The target is acyl carrier protein from Gammaproteobacteria.

Target sequence: MSDYQSKIREHIASELGIDLSSVSDSDPLFTSGLIDSFALIELLAFLEQELGADIDIADIDIDKIDTIEAIAKLAS

Starting minibinder sequence: SPAERQAALIKLIIDLIRDSPGQLPALIEAYQDDLEELRRNRDSAVREERSREKAEDLEELRRTGDTEAFVARQRARRARRQ

Structure prediction before any mutation:
């Protein structure tokens, strides 16, 4: 498990108030309805501001953001 | 369904960011302005209303490309809540 996956998981659980204890890094987040558009925007800001990710906008797509694993890859 | 509506909103946001990357700062700011309220007020009805307002305003932004109007509308909605 990458350091980014752990940080992203912790951020979602604590800052968005979502219980992730039964959610794997490969489970859908947005398409399942677990998180919404406010969570998406907050998460992008977190990735850039706190993780220092330089996210290529051309790489943003629903398939690239819908799991913790995919978000970590996007941030790397 | 609620999940389908959120998926459509997510796609709209992604399309806006990819098609008009210069609008990303205004989009982030508009969402962050509401997030402070939503962190303090966990009422799901309020969160749903804010989501509906954003969808309405983002659809208009996509239609017109008018970022200044989008920002002004966000400020007007916030002012009505104070």
């Amino acid at each position: 498990m990458s350091d980014y996956q752990s940080k992203i998981r912790e951020h979602i659980a604590s800052e968005l108030g979502i219980d992730l204890s039964s959610v794997s890094d490969s489970d859908p987040l947005f398409t399942s309805g677990l998180i919404d558009s406010f969570a998406l925007i907050e998460l992008l800001a977190f990735l850039e501001q706190e993780l220092g990710a330089d996210i290529d906008i051309a790489d943003i797509d629903i398939d690239k953001i819908d799991t913790i694993e995919a978000i970590a890859k996007l941030a790397s | 369904s609620p999940a389908e509506r959120q998926a459509a909103l997510i796609k709209l946001i992604i399309d806006l960011i990819r098609d008009s990357p210069g609008q990303l700062p205004a989009l982030i700011e508009a969402y962050q302005d509401d997030l402070e309220e939503l962190r303090r007020n966990r009422d799901s009805a309020v969160r749903e209303e804010r989501s509906r307002e954003k969808a309405e305003d983002l659809e208009e932004l996509r239609r017109t490309g008018d970022t200044e109007a989008f920002v002004a509308r966000q400020r007007a909605r916030r002012a009505r809540r104070q």

All structures and binding effects here are model predictions, and experiments might show something different.

With alanine in place of the binder's Gln6, predicted binding weakens. The glutamine, in the first helix, rests against target Asp36, whereas alanine only grazes that residue and the target's Phe30 and Ile35. A methyl group is probably too short to cover this loop. New contacts elsewhere, from binder Arg39 to target Glu15 and binder Lys54 to target Phe38, do not compensate, and the starting design remains the current lead.

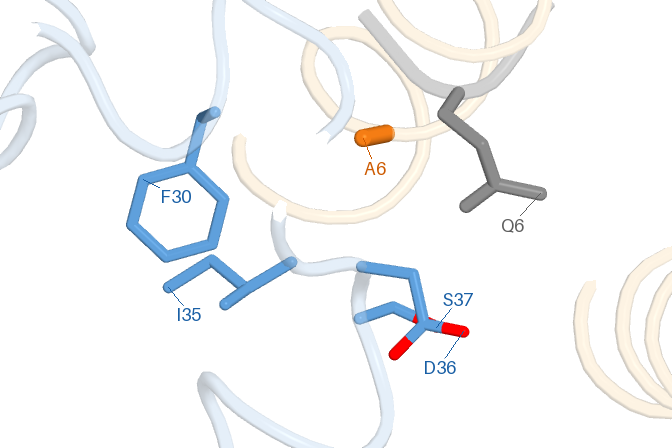
Alanine in place of Gln6 near target Phe30, Ile35, Asp36 and Ser37, with the old side chain gray, the new one orange and target residues blue. Only one of the repeated predictions is pictured each time, with dashes for its possible hydrogen bonds; the description keeps to bonds found in a majority of the models.

Methionine in place of Tyr31 greatly weakens modelled binding to the target. From the binder's second helix, the tyrosine hydrogen-bonds to target Ser37 and lies against Ser37, Phe38 and Ile41 of the same target helix. Methionine offers neither ring nor hydroxyl, and the mutant cannot be placed reliably on the target.

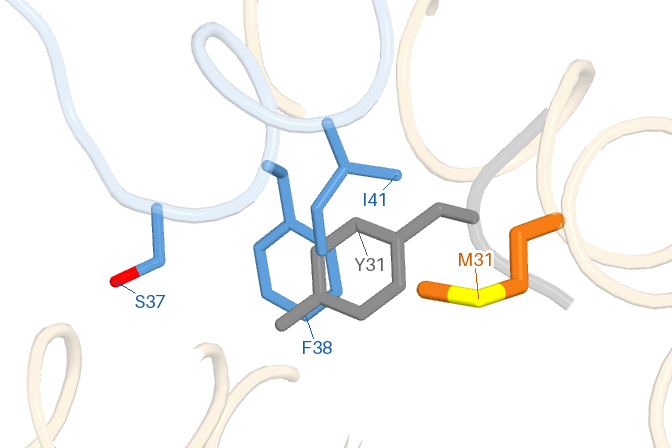
Methionine in place of Tyr31, with target Ser37, Phe38 and Ile41.

For the mutant with tyrosine in place of Leu24, we'd expect stronger binding than the current lead's. The leucine, in the second helix, just brushes target Ile57, while tyrosine brushes target Leu44 as well. The larger ring may cover more of this nonpolar patch, though such light contacts hardly explain the gain. This mutant becomes the current lead.

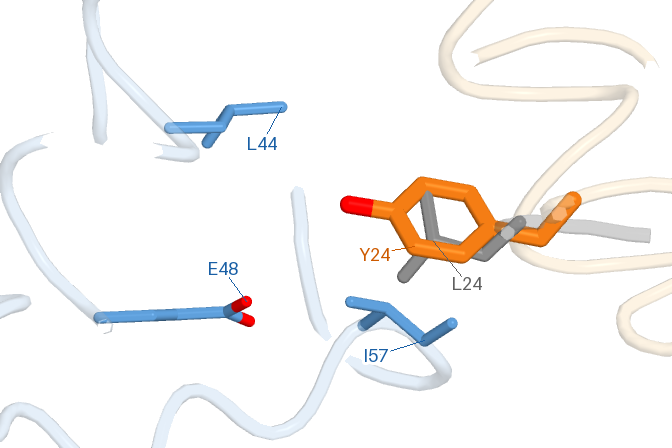
Tyrosine in place of Leu24, with target Leu44, Glu48 and Ile57.

Against the target, the mutant with isoleucine in place of Leu9 and asparagine in place of Arg47 is predicted to perform far worse than the current lead. Leu9 meets target Ser37, while Arg47, in the third helix, forms a salt bridge with target Asp36 and leans on target Phe38. No dependable pose emerges. Short, neutral asparagine cannot keep the charge pairing, but either replacement could be responsible.

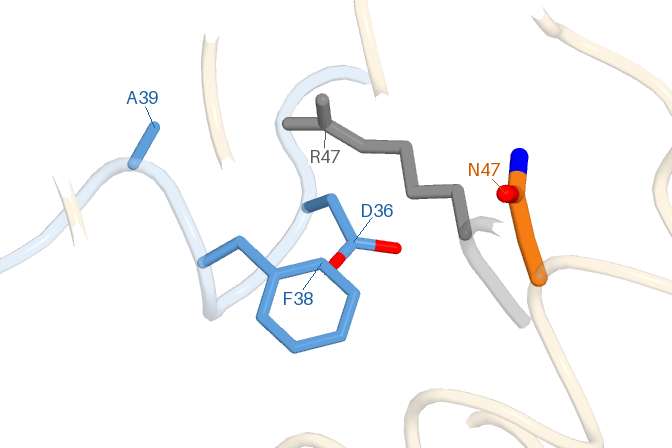
Asparagine in place of Arg47, with target Asp36, Phe38 and Ala39.

The mutant with valine in place of Asp34 is, by computation, a much weaker binder than the current lead. The aspartate sits in the second helix against target Phe38. A nonpolar residue might seem a better neighbor for that ring, yet the mutant finds no convincing bound position. Valine's branching close to the backbone may suit the helix poorly, or the carboxylate itself may matter.

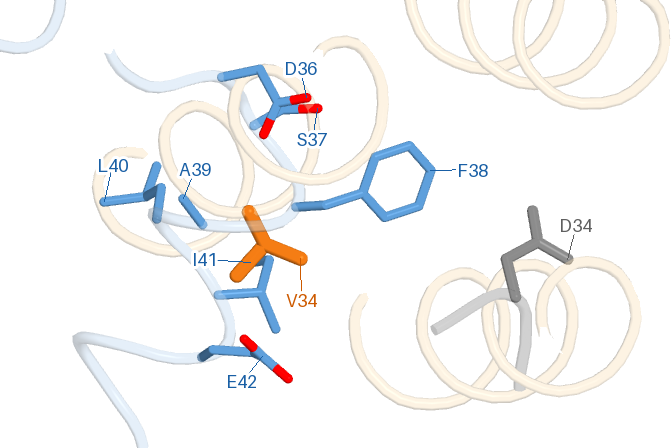
Valine in place of Asp34, laid onto the earlier design's pose, with target residues Asp36 through Glu42.

Introduce threonine in place of Ile10 and methionine in place of Tyr31, and what you get is a steep decline in predicted binding. Ile10, in the first helix, nestles among the target's Phe30, Ser37, Leu40 and Ile62. Threonine keeps target Phe30 and Ile62 but loses Leu40, and methionine keeps target Phe38 and Ile41 but loses Ser37. Binder Thr10 and Gln6 now hydrogen-bond to that serine, with Gln6 leaving target Asp36. These bonds apparently cannot repay what is lost.

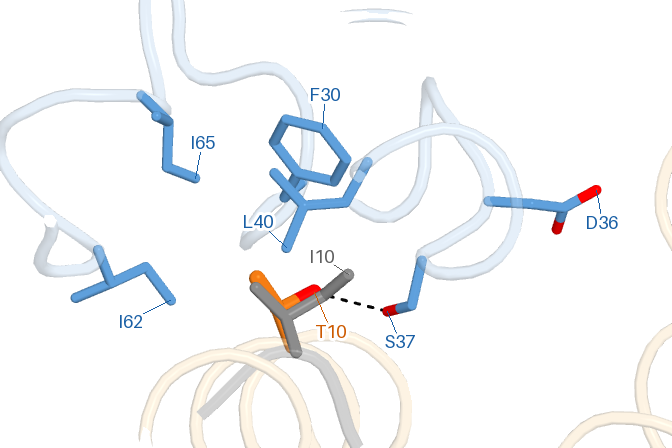
Threonine in place of Ile10, with target Phe30, Asp36, Ser37, Leu40, Ile62 and Ile65.

With phenylalanine in place of both Ile10 and Ile28, computed binding weakens sharply. Ile10 occupies its largely nonpolar niche, and Ile28, in the second helix, touches target Ile41. Rigid rings may be too bulky at one site or both, but the mutant's placement is too uncertain to tell.

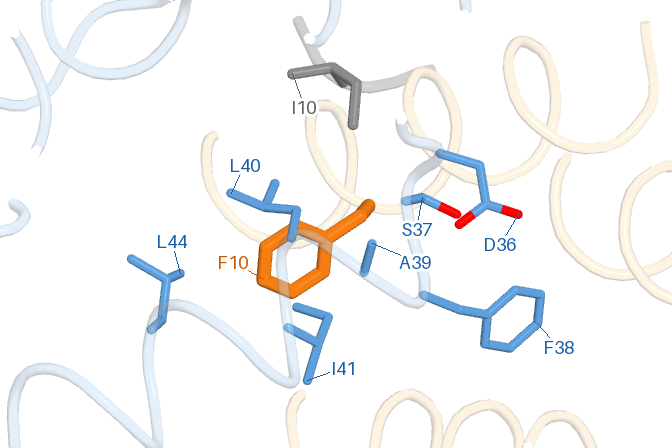
Phenylalanine in place of Ile10, laid onto the earlier design's pose, with target Asp36 through Ile41 and Leu44.

Leucine in place of Asp34, together with alanine in place of Arg39, greatly weakens predicted binding. The pair alters a neighbor of target Phe38 and removes the second helix's salt bridge to target Glu42, leaving no trustworthy pose. Leucine suits helices well, so branching may not be the whole problem at binder position 34, although the missing arginine clouds the comparison.

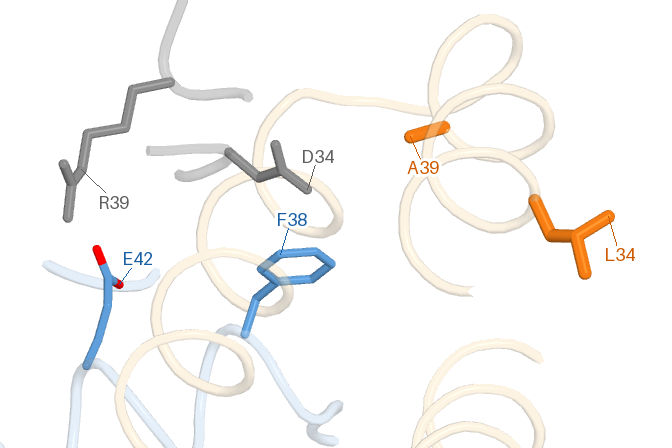
Leucine in place of Asp34 and alanine in place of Arg39, laid onto the earlier design's pose, with target Phe38 and Glu42.

For the mutant with leucine in place of Arg39 and alanine in place of Arg50, we'd expect far weaker binding than the current lead's. Arg39 pairs with target Glu42, and Arg50 reaches from the third helix to lie against target Phe38. The mutant has no well-defined bound position. Losing two positive charges is plausibly costly against so acidic a target, though their shares cannot be separated.

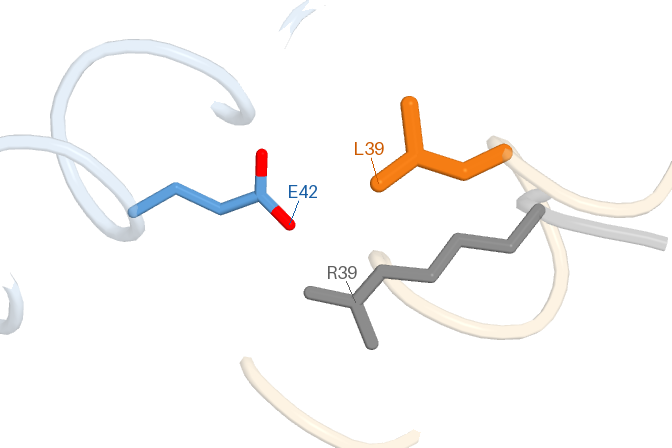
Leucine in place of Arg39, laid onto the earlier design's pose, with target Glu42.

Against the target, the mutant with arginine in place of Gln32 is modelled to perform worse than the current lead. The glutamine, in the second helix, has no lasting target contact, and arginine only skims target Glu42. Binder Gln6, Arg39 and Lys54 gain contacts with the target's Ser37 backbone, Glu15 and Phe38, respectively. These changes do not explain the decline, but added positive charge is evidently no sure benefit.

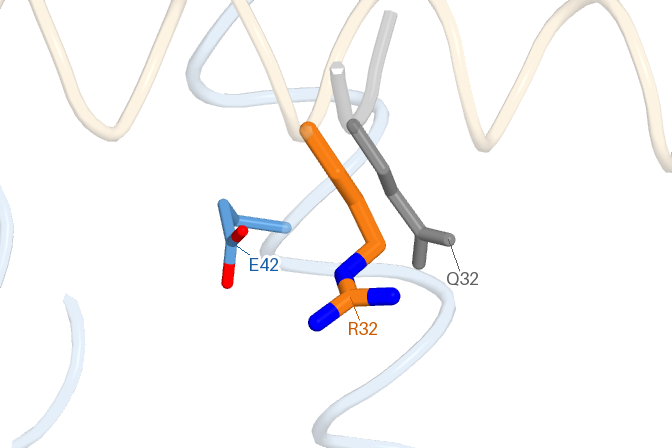
Arginine in place of Gln32, with target Glu42.

The mutant with isoleucine in place of Asp34 and lysine in place of Arg47 is predicted to be a much weaker binder than the current lead. Both original residues border target Phe38, and the arginine also pairs with target Asp36. Lysine retains the charge but lacks the flat guanidinium group. No reliable pose results, and the loss of Asp34 alone might account for that.

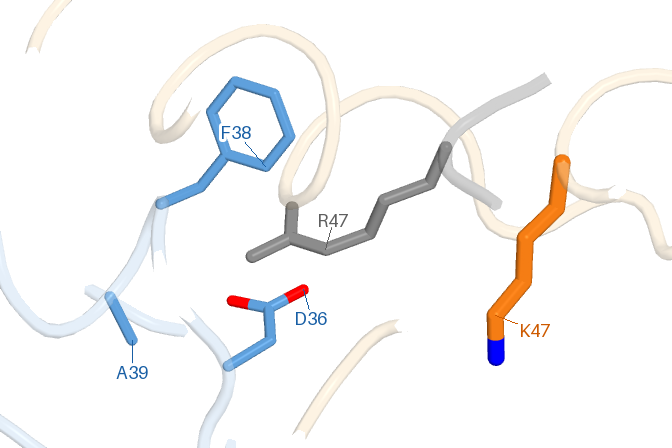
Lysine in place of Arg47, laid onto the earlier design's pose, with target Asp36, Phe38 and Ala39.

Introduce leucine in place of Ile14 and phenylalanine in place of Ile17, and the result is an improvement in computed binding. Both lie in the first helix. Leucine keeps the contacts with target Ile60 and Asp61 and adds Ile62, while phenylalanine presents a broader face to the same partner as before, target Ile57. Binder Ile13 also settles against target Leu40. Fuller nonpolar packing is the likely reason, with neither replacement creditable alone. Both join Tyr24 in the current lead.

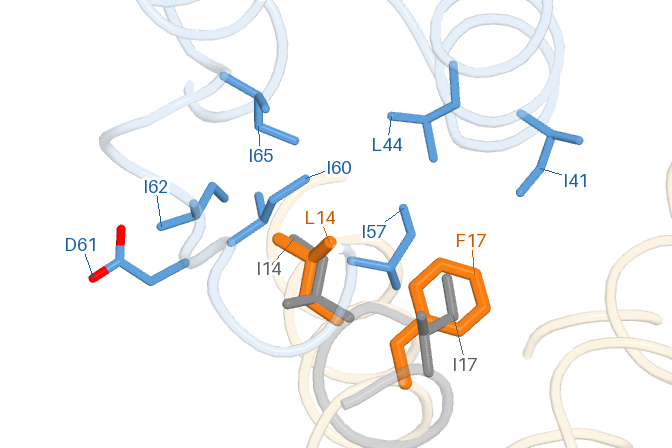
Leucine in place of Ile14 and phenylalanine in place of Ile17, with target Ile41, Leu44, Ile57, Ile60, Asp61, Ile62 and Ile65.

With methionine in place of Tyr31 and valine in place of Asp34, predicted binding weakens severely. Two neighbors of target Phe38 change at once, the hydroxyl that bonds to target Ser37 disappears, and no clear pose remains. Each replacement is costly alone in earlier designs, and pairing them offers no rescue.

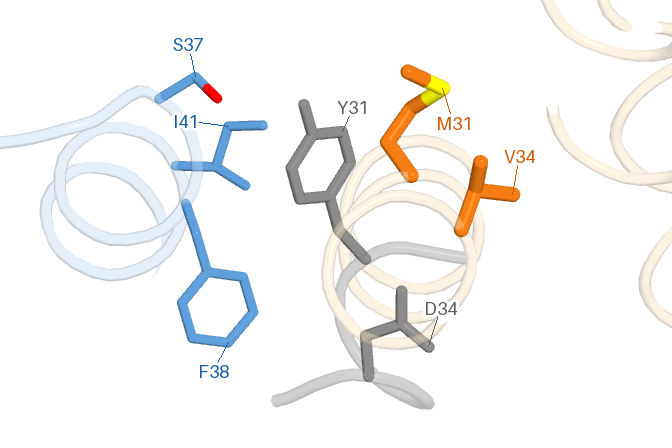
Methionine in place of Tyr31 and valine in place of Asp34, with target Ser37, Phe38 and Ile41.

Methionine in place of Tyr31, now alone in the current lead, again greatly weakens modelled binding and leaves the pose uncertain. The added packing along the first helix apparently cannot substitute for the tyrosine's hold on target Ser37, Phe38 and Ile41.

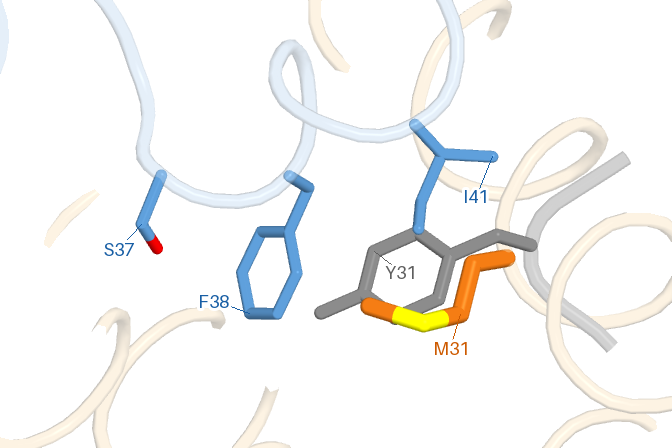
Methionine in place of Tyr31, with target Ser37, Phe38 and Ile41.

For the mutant with only valine in place of Asp34, we'd expect binding far weaker than the current lead's. Once more the binder cannot be positioned with confidence. The aspartate's contact with target Phe38 does not explain such sensitivity. Since every substitute tried is nonpolar, its charge or polarity may help organize this face of the binder.

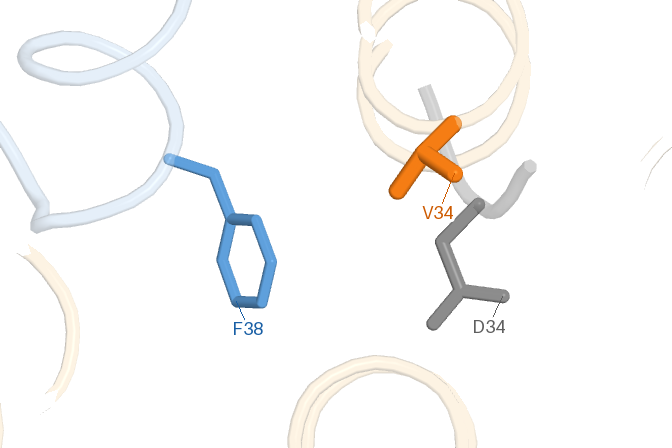
Valine in place of Asp34, with target Phe38.

Against the target, the mutant with proline in place of Ser44 is predicted to perform about on par with the current lead. Neither residue makes steady contact with the target from this position in the third helix. Proline often disrupts helices but may be tolerated here because it falls near the start of one. The replacement is not carried forward.

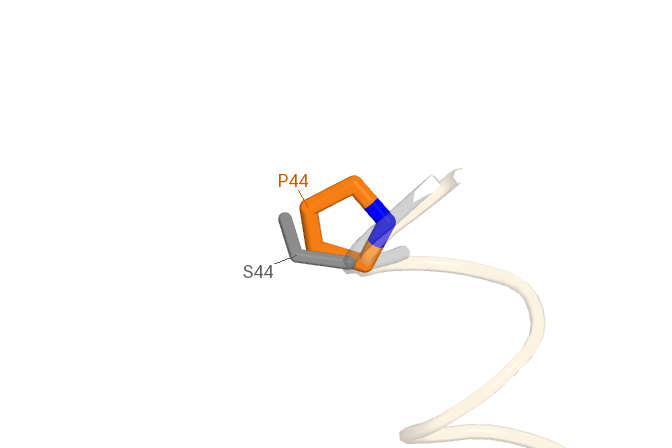
Proline in place of Ser44, with no target residue close enough to be drawn.

The mutant with alanine in place of Gln6 is computed to be a far weaker binder than the current lead. Trimming the side chain that rests on target Asp36 this time leaves no credible pose. As in the starting design, the glutamine's reach or polarity seems useful beside this loop.

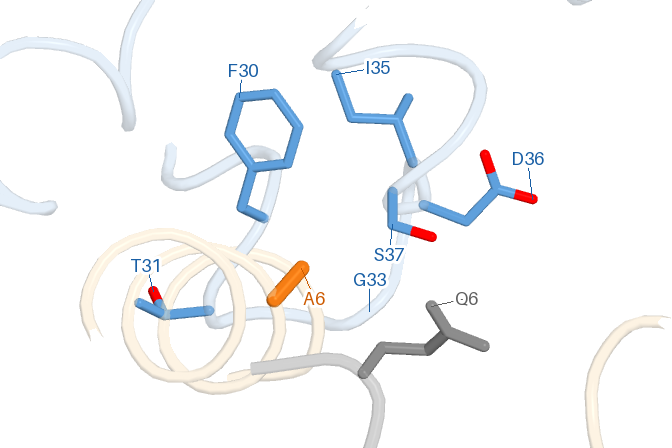
Alanine in place of Gln6, laid onto the earlier design's pose, with target Phe30, Thr31, Gly33, Ile35, Asp36 and Ser37.

Introduce threonine in place of Ile10 on its own, and what you get is a large decline in predicted binding. Threonine still touches target Phe30 and Ile62 but gives up Ser37 and Leu40. Packing shifts around it: binder Leu14 takes over target Leu40 from binder Ile13, and binder Phe17 and Leu35 meet target Ile41. With Tyr31 intact, the loss traces to position 10, where a smaller, polar side chain probably fills the nonpolar niche poorly.

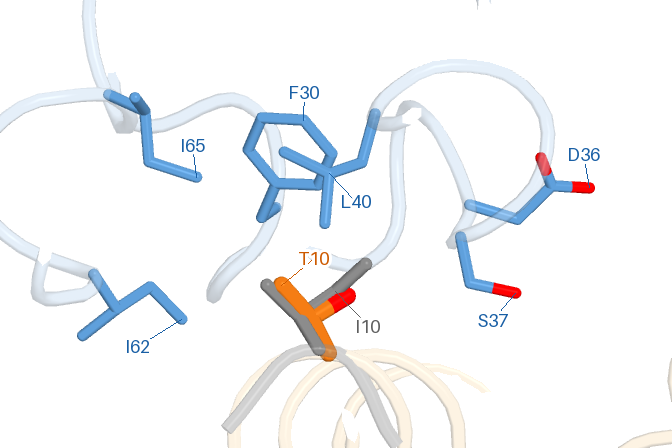
Threonine in place of Ile10, with target Phe30, Asp36, Ser37, Leu40, Ile62 and Ile65.

The best design overall carries tyrosine in place of Leu24, leucine in place of Ile14 and phenylalanine in place of Ile17. It is predicted to bind far better than the starting design, through a confidently modelled interface.

Final sequence: SPAERQAALIKLILDLFRDSPGQYPALIEAYQDDLEELRRNRDSAVREERSREKAEDLEELRRTGDTEAFVARQRARRARRQ

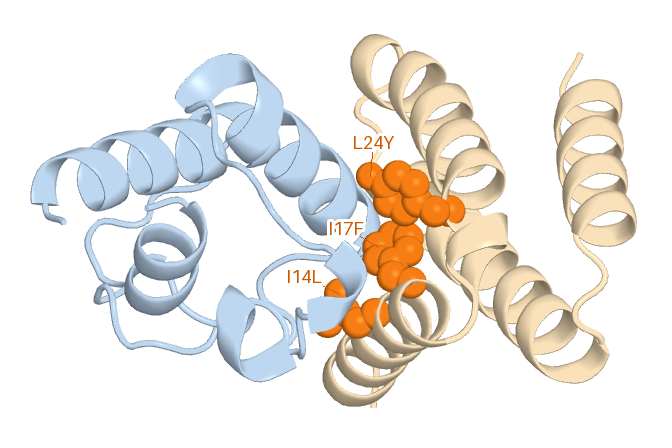
The whole final complex, with the target pale blue, the binder pale orange and the side chains that differ from the start as orange spheres.

The predictions favor a binder that surrounds the target's Asp36 to Glu42 stretch and extends nonpolar packing over its Ile57, Ile60 and Ile62. On the binder's first helix, that means glutamine at 6 beside target Asp36 and isoleucine at 10 among target Phe30, Ser37, Leu40 and Ile62, followed by the Leu14 and Phe17 pair. On the second, it means tyrosine at 24, which in the final design rests on target Ile57, and tyrosine at 31, supplying both a ring for packing and a hydrogen bond to target Ser37. Binder Asp34, Leu35, Leu38 and Arg50 gather around target Phe38, while binder Arg47 pairs with target Asp36. The arginines seem worth keeping, although they are only ever replaced alongside another residue.

The predictions disfavor shortening the binder's Gln6, making Ile10 smaller and polar, trading Tyr31 for methionine, making Asp34 nonpolar, placing arginine at 32, and enlarging Ile10 and Ile28 together. The modelled gains come from better coverage of the patch around target Ile57 to Ile62, with the residues facing target Ser37 and Phe38 left as they are.